Scientist: The target is a DUF1330 domain-containing protein from Sphingosinicellaceae, possibly just one domain: MDSDGPHYLLVSAKVSDRAKMGAYAKALADSGLYARHGGFYRFIGQPCADMESWDGSSIVCAEFPSRSAAEAFWHSAEYQNDIKPLRDGAGTFHVALFPAAPTKATVKA

The starting antibody Fv is: VH: EVQLVESGGGLIQPGGSLRLSCAASGLTVSDNFMSWVRQAPGKGLEWVSVIYPTGRAYYADSVKGRFTISRDNSKNTLYLQMNSLRAEDTAVYYCARTTNKGISWGQGTLVTVSS VL: DIQMTQSPSSLSASVGDRVTITCQASQDIRKLLNWYQQKPGKAPKLLIYDADKLETGVPSRFSGSGSGTDFTFTISSLQPEDIATYYCQQSYTRLVTFGQGTRLEIK

Folding the sequences together gives this model.
């Protein structure tokens, strides 16, 4: 059974069309869709330093309060039909959802 | 600085048609969530329609099938085509840009539907 | 369809009074609620966004609080220029809805 603890939507992106990516990013921000699902960025963008052969990708790390909140965001009709299509052809994207690392406060028997 | 200037309002008989225009400056209409919101005299605010950057449009039930939101990206202009007008459509119509921090409004244009 | 109910529908108060207006949503909208001021003949002006965040340039006598379904808007010390109608607006769905408004007058 999945925890209701924080979950992280991680996006790796290589942008090939900056105008399309910009339009997507603006629409996503203006929609308020992250906030509707309790999500916010922990970090976003290019690395500040290349520690070992970074592949040039930008990373989005968005935190949500639960797995169900993150999945509701991603699968929402608004995201899938009205926001996500704006990035079609903008680059290569890899997206997955990760649970937070366990903490003593979130693990109860 | 964002400016939204509505025009095309006026007096029309029931069953008639009008097209409202909203000239935008300081923003690109096709990159924004553009909306129409109306206010009947002495009444509250009612959302009418929104057009998304994808071009997909959504309507309030009270106007669905009668009103069409559109835009001309080359003119940076938003439109509202209003058909089959009724007395209850009498209102000030505001052009608006919606962001996650709320609504930016134009000055409004008055539409009066009366015999 | 999220219904927004404001109370009261009208209110009279004296300069210097604390004024409180409430807004109730028909479902949980988190903190995604905005407050607008509309003076006669003018377009609405955003005062508070996300329930409790003051918009730039808005006097600090205005504040908001609440989450979930119950929200409160407060003017700590009413000024003559605060005569207006006040609206709440949910931003939880793309089909935004407004409260019916609260008309504020000076006694």
């Amino acid at each position: 059974m999945d925890s209701d603890g924080p979950h992280y939507l991680l996006v790796s992106a290589k942008v090939s069309d900056r105008a399309k990516m910009g339009a997507y990013a603006k629409a996503l921000a203006d929609s308020g869709l992250y906030a509707r699902h309790g999500g916010f960025y922990r970090f976003i963008g290019q690395p500040c330093a290349d520690m070992e052969s970074w592949d040039g990708s930008s990373i989005v790390c968005a935190e949500f309060p639960s797995r169900s909140a993150a999945e509701a965001f991603w699968h929402s009709a608004e995201y899938q039909n009205d926001i996500k299509p704006l990035r079609d052809g903008a680059g290569t994207f890899h997206v997955a959802l990760f649970p937070a690392a366990p903490t003593k406060a979130t693990v109860k028997a | 600085e964002v400016q939204l200037v509505e025009s095309g309002g006026g007096l029309i008989q029931p069953g008639g048609s009008l097209r409202l225009s909203c000239a935008a400056s300081g923003l690109t209409v096709s990159d924004n969530f553009m909306s129409w919101v109306r206010q009947a005299p002495g009444k509250g605010l009612e959302w009418v329609s929104v057009i998304y950057p994808t071009g997909r449009a959504y309507y309030a039930d009270s106007v669905k099938g009668r009103f069409t939101i559109s835009r001309d990206n080359s003119k940076n202009t938003l439109y509202l085509q209003m058909n089959s007008l009724r007395a209850e459509d009498t209102a000030v119509y505001y052009c608006a840009r919606t962001t996650n921090k709320g609504i930016s409004w134009g000055q409004g244009t008055l539409v009066t539907v009366s015999s | 369809d999220i219904q927004m109910t404001q109370s009261p529908s009208s209110l009279s108060a004296s300069v210097g009074d604390r004024v409180t207006i409430t807004c109730q949503a028909s479902q949980d909208i988190r903190k995604l609620l905005n407050w607008y001021q509309q003076k006669p003949g003018k377009a609405p002006k955003l005062l508070i966004y996300d329930a409790d965040k003051l918009e730039t340039g808005v006097p600090s006598r205005f504040s908001g609080s609440g989450s979930g379904t119950d929200f409160t808007f407060t003017i700590s010390s009413l000024q003559p220029e605060d005569i207006a109608t006040y609206y709440c607006q949910q931003s939880y769905t793309r089909l935004v809805t407004f409260g019916q408004g609260t008309r504020l007058e000076i006694k």

How does it sit?

Colleague: Every structure and outcome here is computed rather than measured. Numbering runs sequentially along each chain; H: and L: mark the antibody's heavy and light chains, and target residues have no prefix.

The Fv rests mainly on two helical stretches. On one, H:N32 hydrogen-bonds to K26, H:F33 lies against A27, D30 and S31, and H:N100 bonds backbone to backbone with D30, while L:R30 and L:L32 meet R36. On the other, H:Y52 hydrogen-bonds to E78, H:R56 and H:Y58 engage D82, and H:P53 and H:T54 cover L86.

Scientist: What is the predicted effect of H:N32Y/L:S91G/L:Y92F on binding?

Colleague: Decline. H:Y32 keeps the hydrogen bond to K26, and L:F92 gains a backbone bond to R36, while L:G91 gives up only a faint touch there. These contacts don't explain the drop, and the starting design stays.

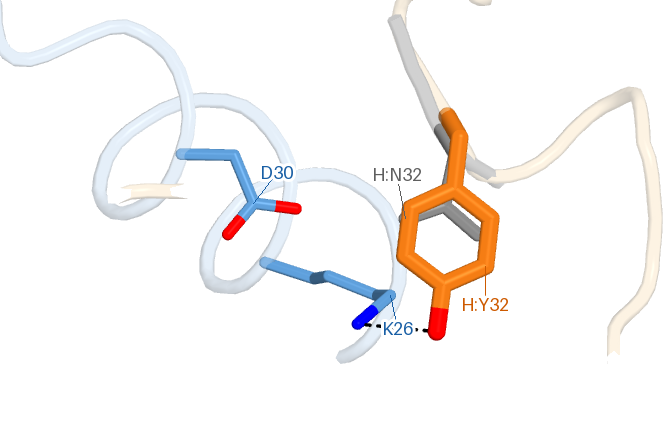
H:N32Y near K26 and D30, with the old side chain gray, the new one orange and target residues blue. Dashes in these pictures mark polar contacts in a single prediction; a bond that most other predictions lack is treated as absent in the text.

Scientist: Does H:D31W/H:F33W/L:T93N make the binder stickier?

Colleague: No, far less sticky, by prediction. H:D31 and H:F33 originally rest against the helix carrying K26 and S31, but this candidate can't be placed reliably. Two tryptophans may crowd that surface, though no change is isolated.

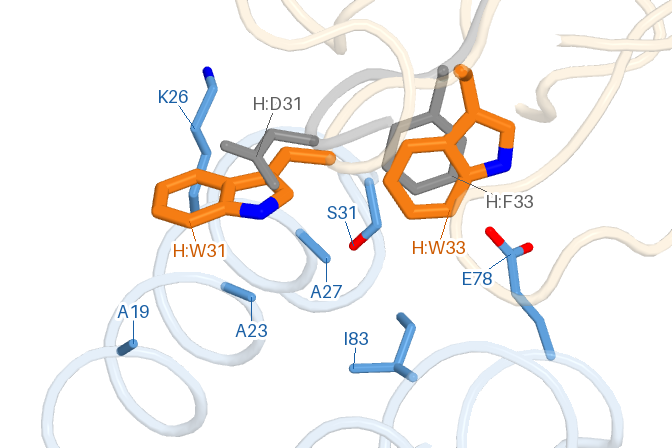
H:F33W and H:D31W near K26, A27 and S31.

Scientist: Could H:F33I weaken the interaction?

Colleague: Unlikely; it should strengthen it, and it becomes the running best. Isoleucine keeps D30 and S31 but releases A27, and H:T99 eases off D30. Across the site, H:Y52 gains contact with I83, H:R56 with N81 and L:R94 with E78. The smaller, branched side chain may let the Fv settle closer to that second stretch.

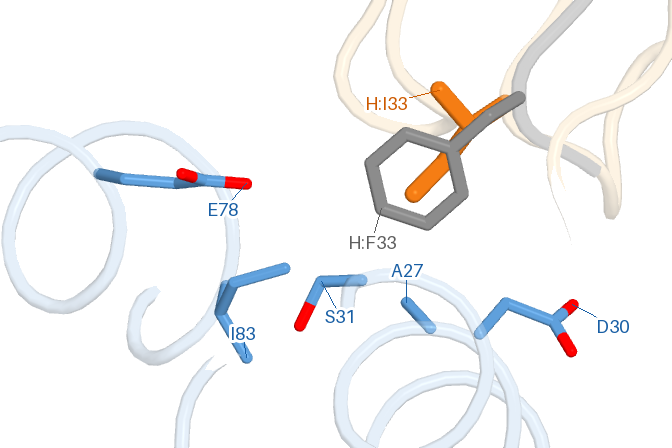
H:F33I near A27, D30 and S31.

Scientist: Your short prediction for H:D31N/H:P53D/L:Y92K?

Colleague: Steep decline, with no dependable binding pose. Replacing H:P53 puts a charge where proline covers greasy L86, and L:K92 could repel R36. Either might contribute, as might the change beside K26.

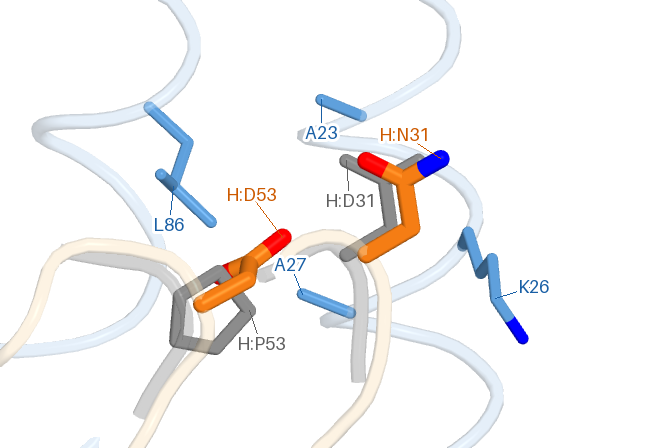
H:P53D and H:D31N, overlaid on the earlier pose, near K26 and L86.

Scientist: Is H:N32W/H:Y58N/L:Y92R any stickier?

Colleague: No, it is predicted to be much less sticky, and its placement is uncertain. It replaces hydrogen-bond partners of both K26 and D82 and puts another arginine near R36, so there are several suspects.

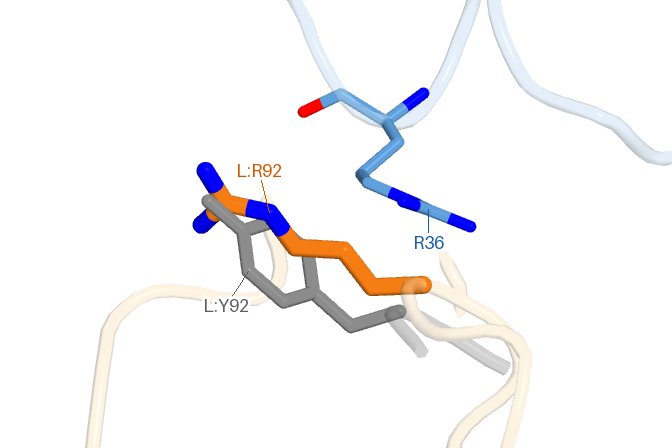
L:Y92R, overlaid on the earlier pose, near R36.

Scientist: Could H:T98G/L:R30K/L:R94D loosen the hold?

Colleague: Yes, it likely weakens it greatly, and no convincing pose emerges. In the running best, L:R94 forms a salt bridge with D82 and leans on E78, so aspartate would face two acids. That is a plausible cause, but L:R30's bond to the R36 backbone is also at stake, and glycine may slacken the heavy-chain loop.

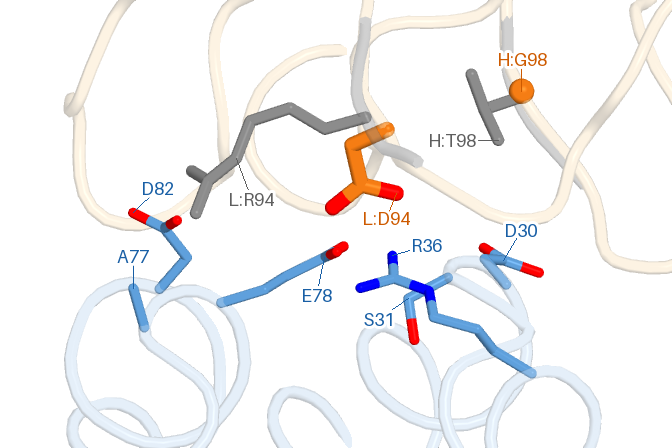
L:R94D and H:T98G, overlaid on the earlier pose, near D30, E78 and D82.

Scientist: A verdict on the predicted effect of H:T98V/L:Y92G/L:L95E?

Colleague: Improvement. This is now the running best, though the contacts don't say why. H:V98 only grazes D30 and L:G92 only grazes R36, like their predecessors. Position L:95 makes no lasting contact either way, and L:R94 actually loses its packing against E78.

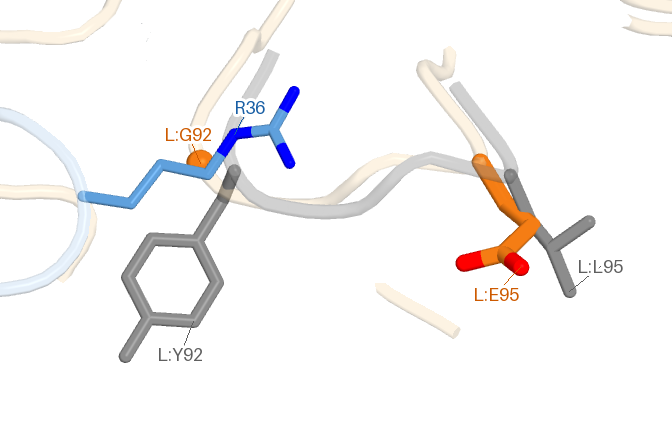
L:Y92G and L:L95E near R36.

Scientist: Does H:D31S add stickiness?

Colleague: No, it should be about equally sticky. Aspartate and serine both just brush K26, suggesting the charge here contributes little. The running best is unchanged.

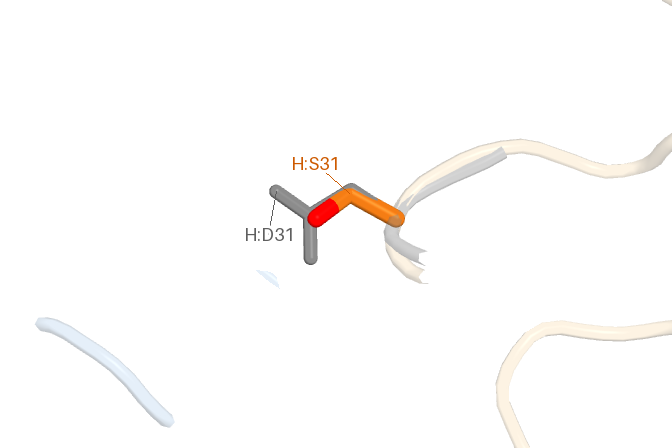
H:D31S, with no target residue close enough to draw.

Scientist: Might H:D31E/H:I103F/L:L32V weaken binding?

Colleague: Unlikely; it should strengthen it, and all three changes carry forward. L:V32 meets A35 and R36 as leucine does, H:E31 remains marginal, and H:F103 stays clear of the target. The gains are nearby: L:R30 bonds to the R36 backbone and contacts H37, and L:T93's backbone bonds to R36. Shorter valine may let the light chain approach, but the credit belongs to the set.

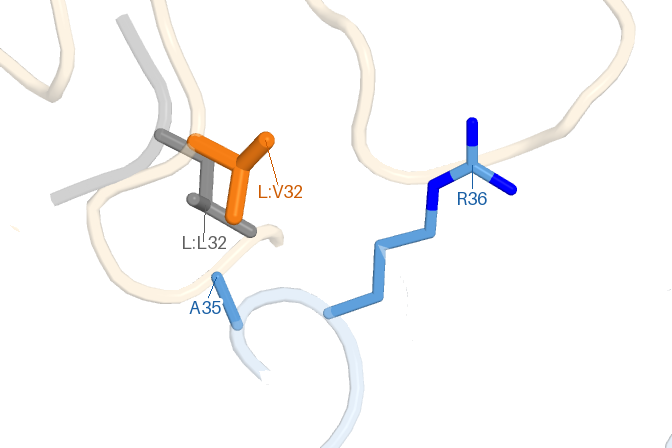
L:L32V near A35 and R36.

Scientist: What binding consequence is predicted for H:T99L?

Colleague: None. Leucine skims D30 just as threonine does, so the extra hydrocarbon apparently finds nothing to grip. Threonine stays.

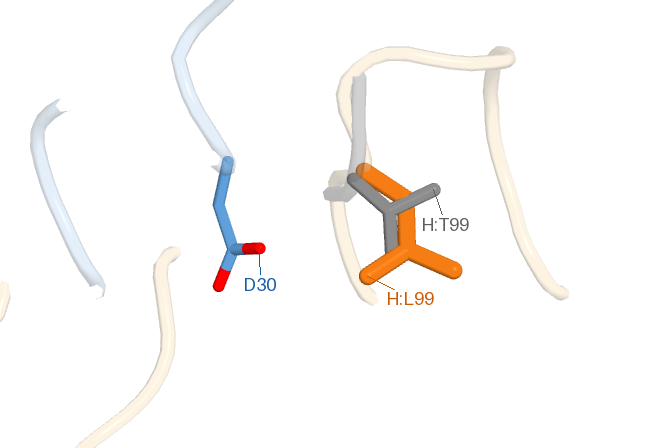
H:T99L near D30.

Scientist: Does H:N32D/H:Y52M/L:V32I make it stickier?

Colleague: No, it is expected to be less sticky. H:D32 turns the hydrogen bond with K26 into a salt bridge, but sits close to the likewise negative D30. H:M52 keeps D82 while losing tyrosine's bond to E78 and its packing on E78 and I83. L:I32 preserves valine's contacts, though L:T93 loses its bond to R36.

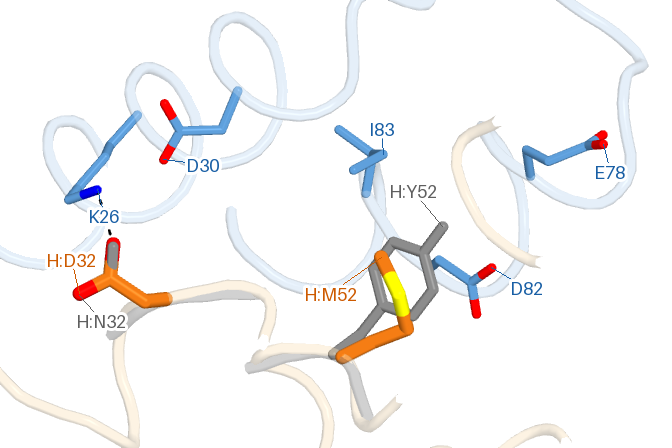
H:Y52M and H:N32D near K26, D30, E78, D82 and I83.

Scientist: Could H:Y52L alone weaken the interaction?

Colleague: Yes, it likely weakens it sharply. Like methionine, leucine retains only D82, and the L:T93 bond to R36 again disappears. Tyrosine seems to suit this spot because its ring spans E78, D82 and I83 while its hydroxyl can bond to the glutamate. Neither replacement offers that combination.

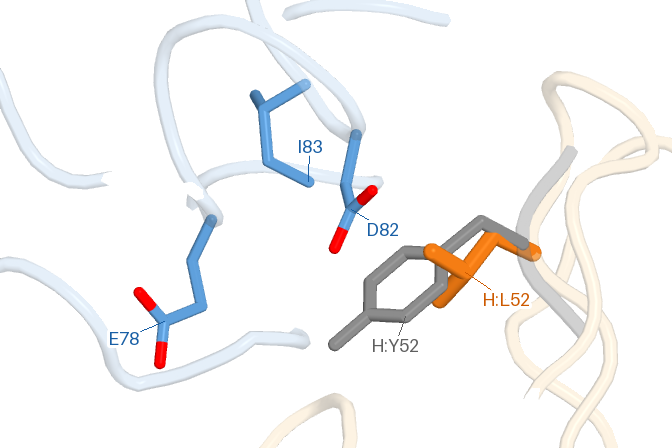
H:Y52L near E78, D82 and I83.

Scientist: Briefly, what is the forecast for L:R30Q/L:T93Q/L:R94H?

Colleague: Major decline. L:Q30 loses arginine's bond to the R36 backbone and its packing against H37 and G38, and L:Q93 loses its own bond to R36. L:H94 touches E78, as arginine does in the running best, but trades the D82 salt bridge for a hydrogen bond. The losses may add up.

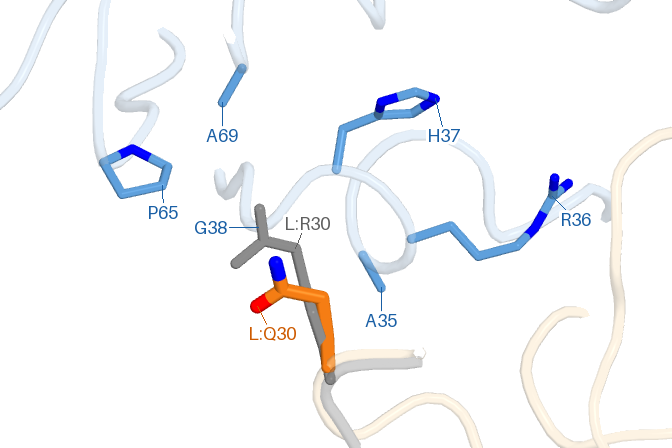
L:R30Q near R36, H37 and G38.

Scientist: Would H:I33L/H:Y58R/L:S91Q stick better?

Colleague: No, the prediction is far less sticky. H:L33 shifts from D30 toward A27. H:R58 gains a salt bridge with D82 but gives up tyrosine's packing there. L:Q91 loses serine's backbone bond to R36, and L:V32 slips off R36 too. The new charge pair apparently can't offset the altered fit.

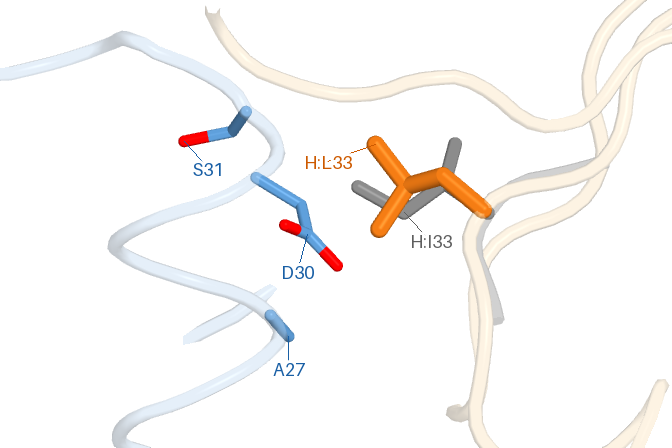
H:I33L near A27, D30 and S31.

Scientist: Could H:P53A/L:R30S/L:V32R weaken binding?

Colleague: Yes, it likely weakens it severely. H:A53 still meets L86, and L:R32 still meets A35 and R36, although it brings positive charge beside R36. L:S30 loses arginine's hold on R36, H37 and G38, probably for lack of reach. H:Y52 also leaves I83, and L:T93 loses its R36 bond.

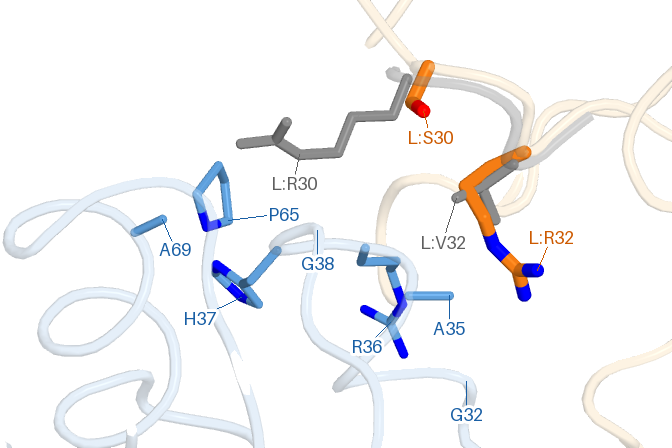
L:R30S and L:V32R near A35, R36, H37 and G38.

Scientist: Which design comes out best overall?

Colleague: The one carrying H:D31E/H:F33I/H:T98V/H:I103F/L:L32V/L:Y92G/L:L95E. It has a confidently modelled interface and is predicted to bind far better than the start: VH: EVQLVESGGGLIQPGGSLRLSCAASGLTVSENIMSWVRQAPGKGLEWVSVIYPTGRAYYADSVKGRFTISRDNSKNTLYLQMNSLRAEDTAVYYCARVTNKGFSWGQGTLVTVSS VL: DIQMTQSPSSLSASVGDRVTITCQASQDIRKVLNWYQQKPGKAPKLLIYDADKLETGVPSRFSGSGSGTDFTFTISSLQPEDIATYYCQQSGTREVTFGQGTRLEIK

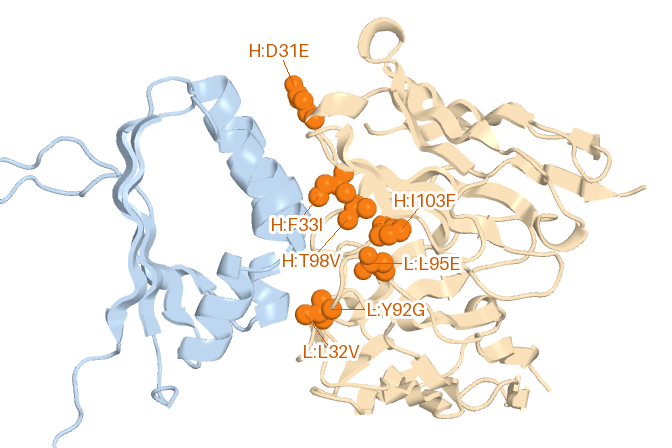
The final complex, with the target pale blue, the binder pale orange and side chains that differ from the start as orange spheres.

Scientist: So what does this target want from a binder?

Colleague: The clearest preferences in the predictions come from single changes: tyrosine at H:52 against E78, D82 and I83, and compact isoleucine over phenylalanine at H:33 against D30 and S31. Positions H:31 and H:99 tolerate the single swaps tried.

The rest is inferred from contacts and combined changes. The predictions favor surrounding acidic D82 with arginines at H:56 and L:94 and tyrosine at H:58, covering L86 with uncharged H:P53 and H:T54, and meeting K26 with neutral H:N32. Around R36, they favor a long arginine at L:30, a small hydrophobic residue at L:32, and backbone bonds from L:S91 and L:T93, while H:N100 holds the D30 backbone.

They argue against aliphatic replacements at H:52 and, less firmly, against very bulky rings at H:31 and H:33, acids facing D82 or L86, added positive charge beside R36, and trading a snug contact for a salt bridge.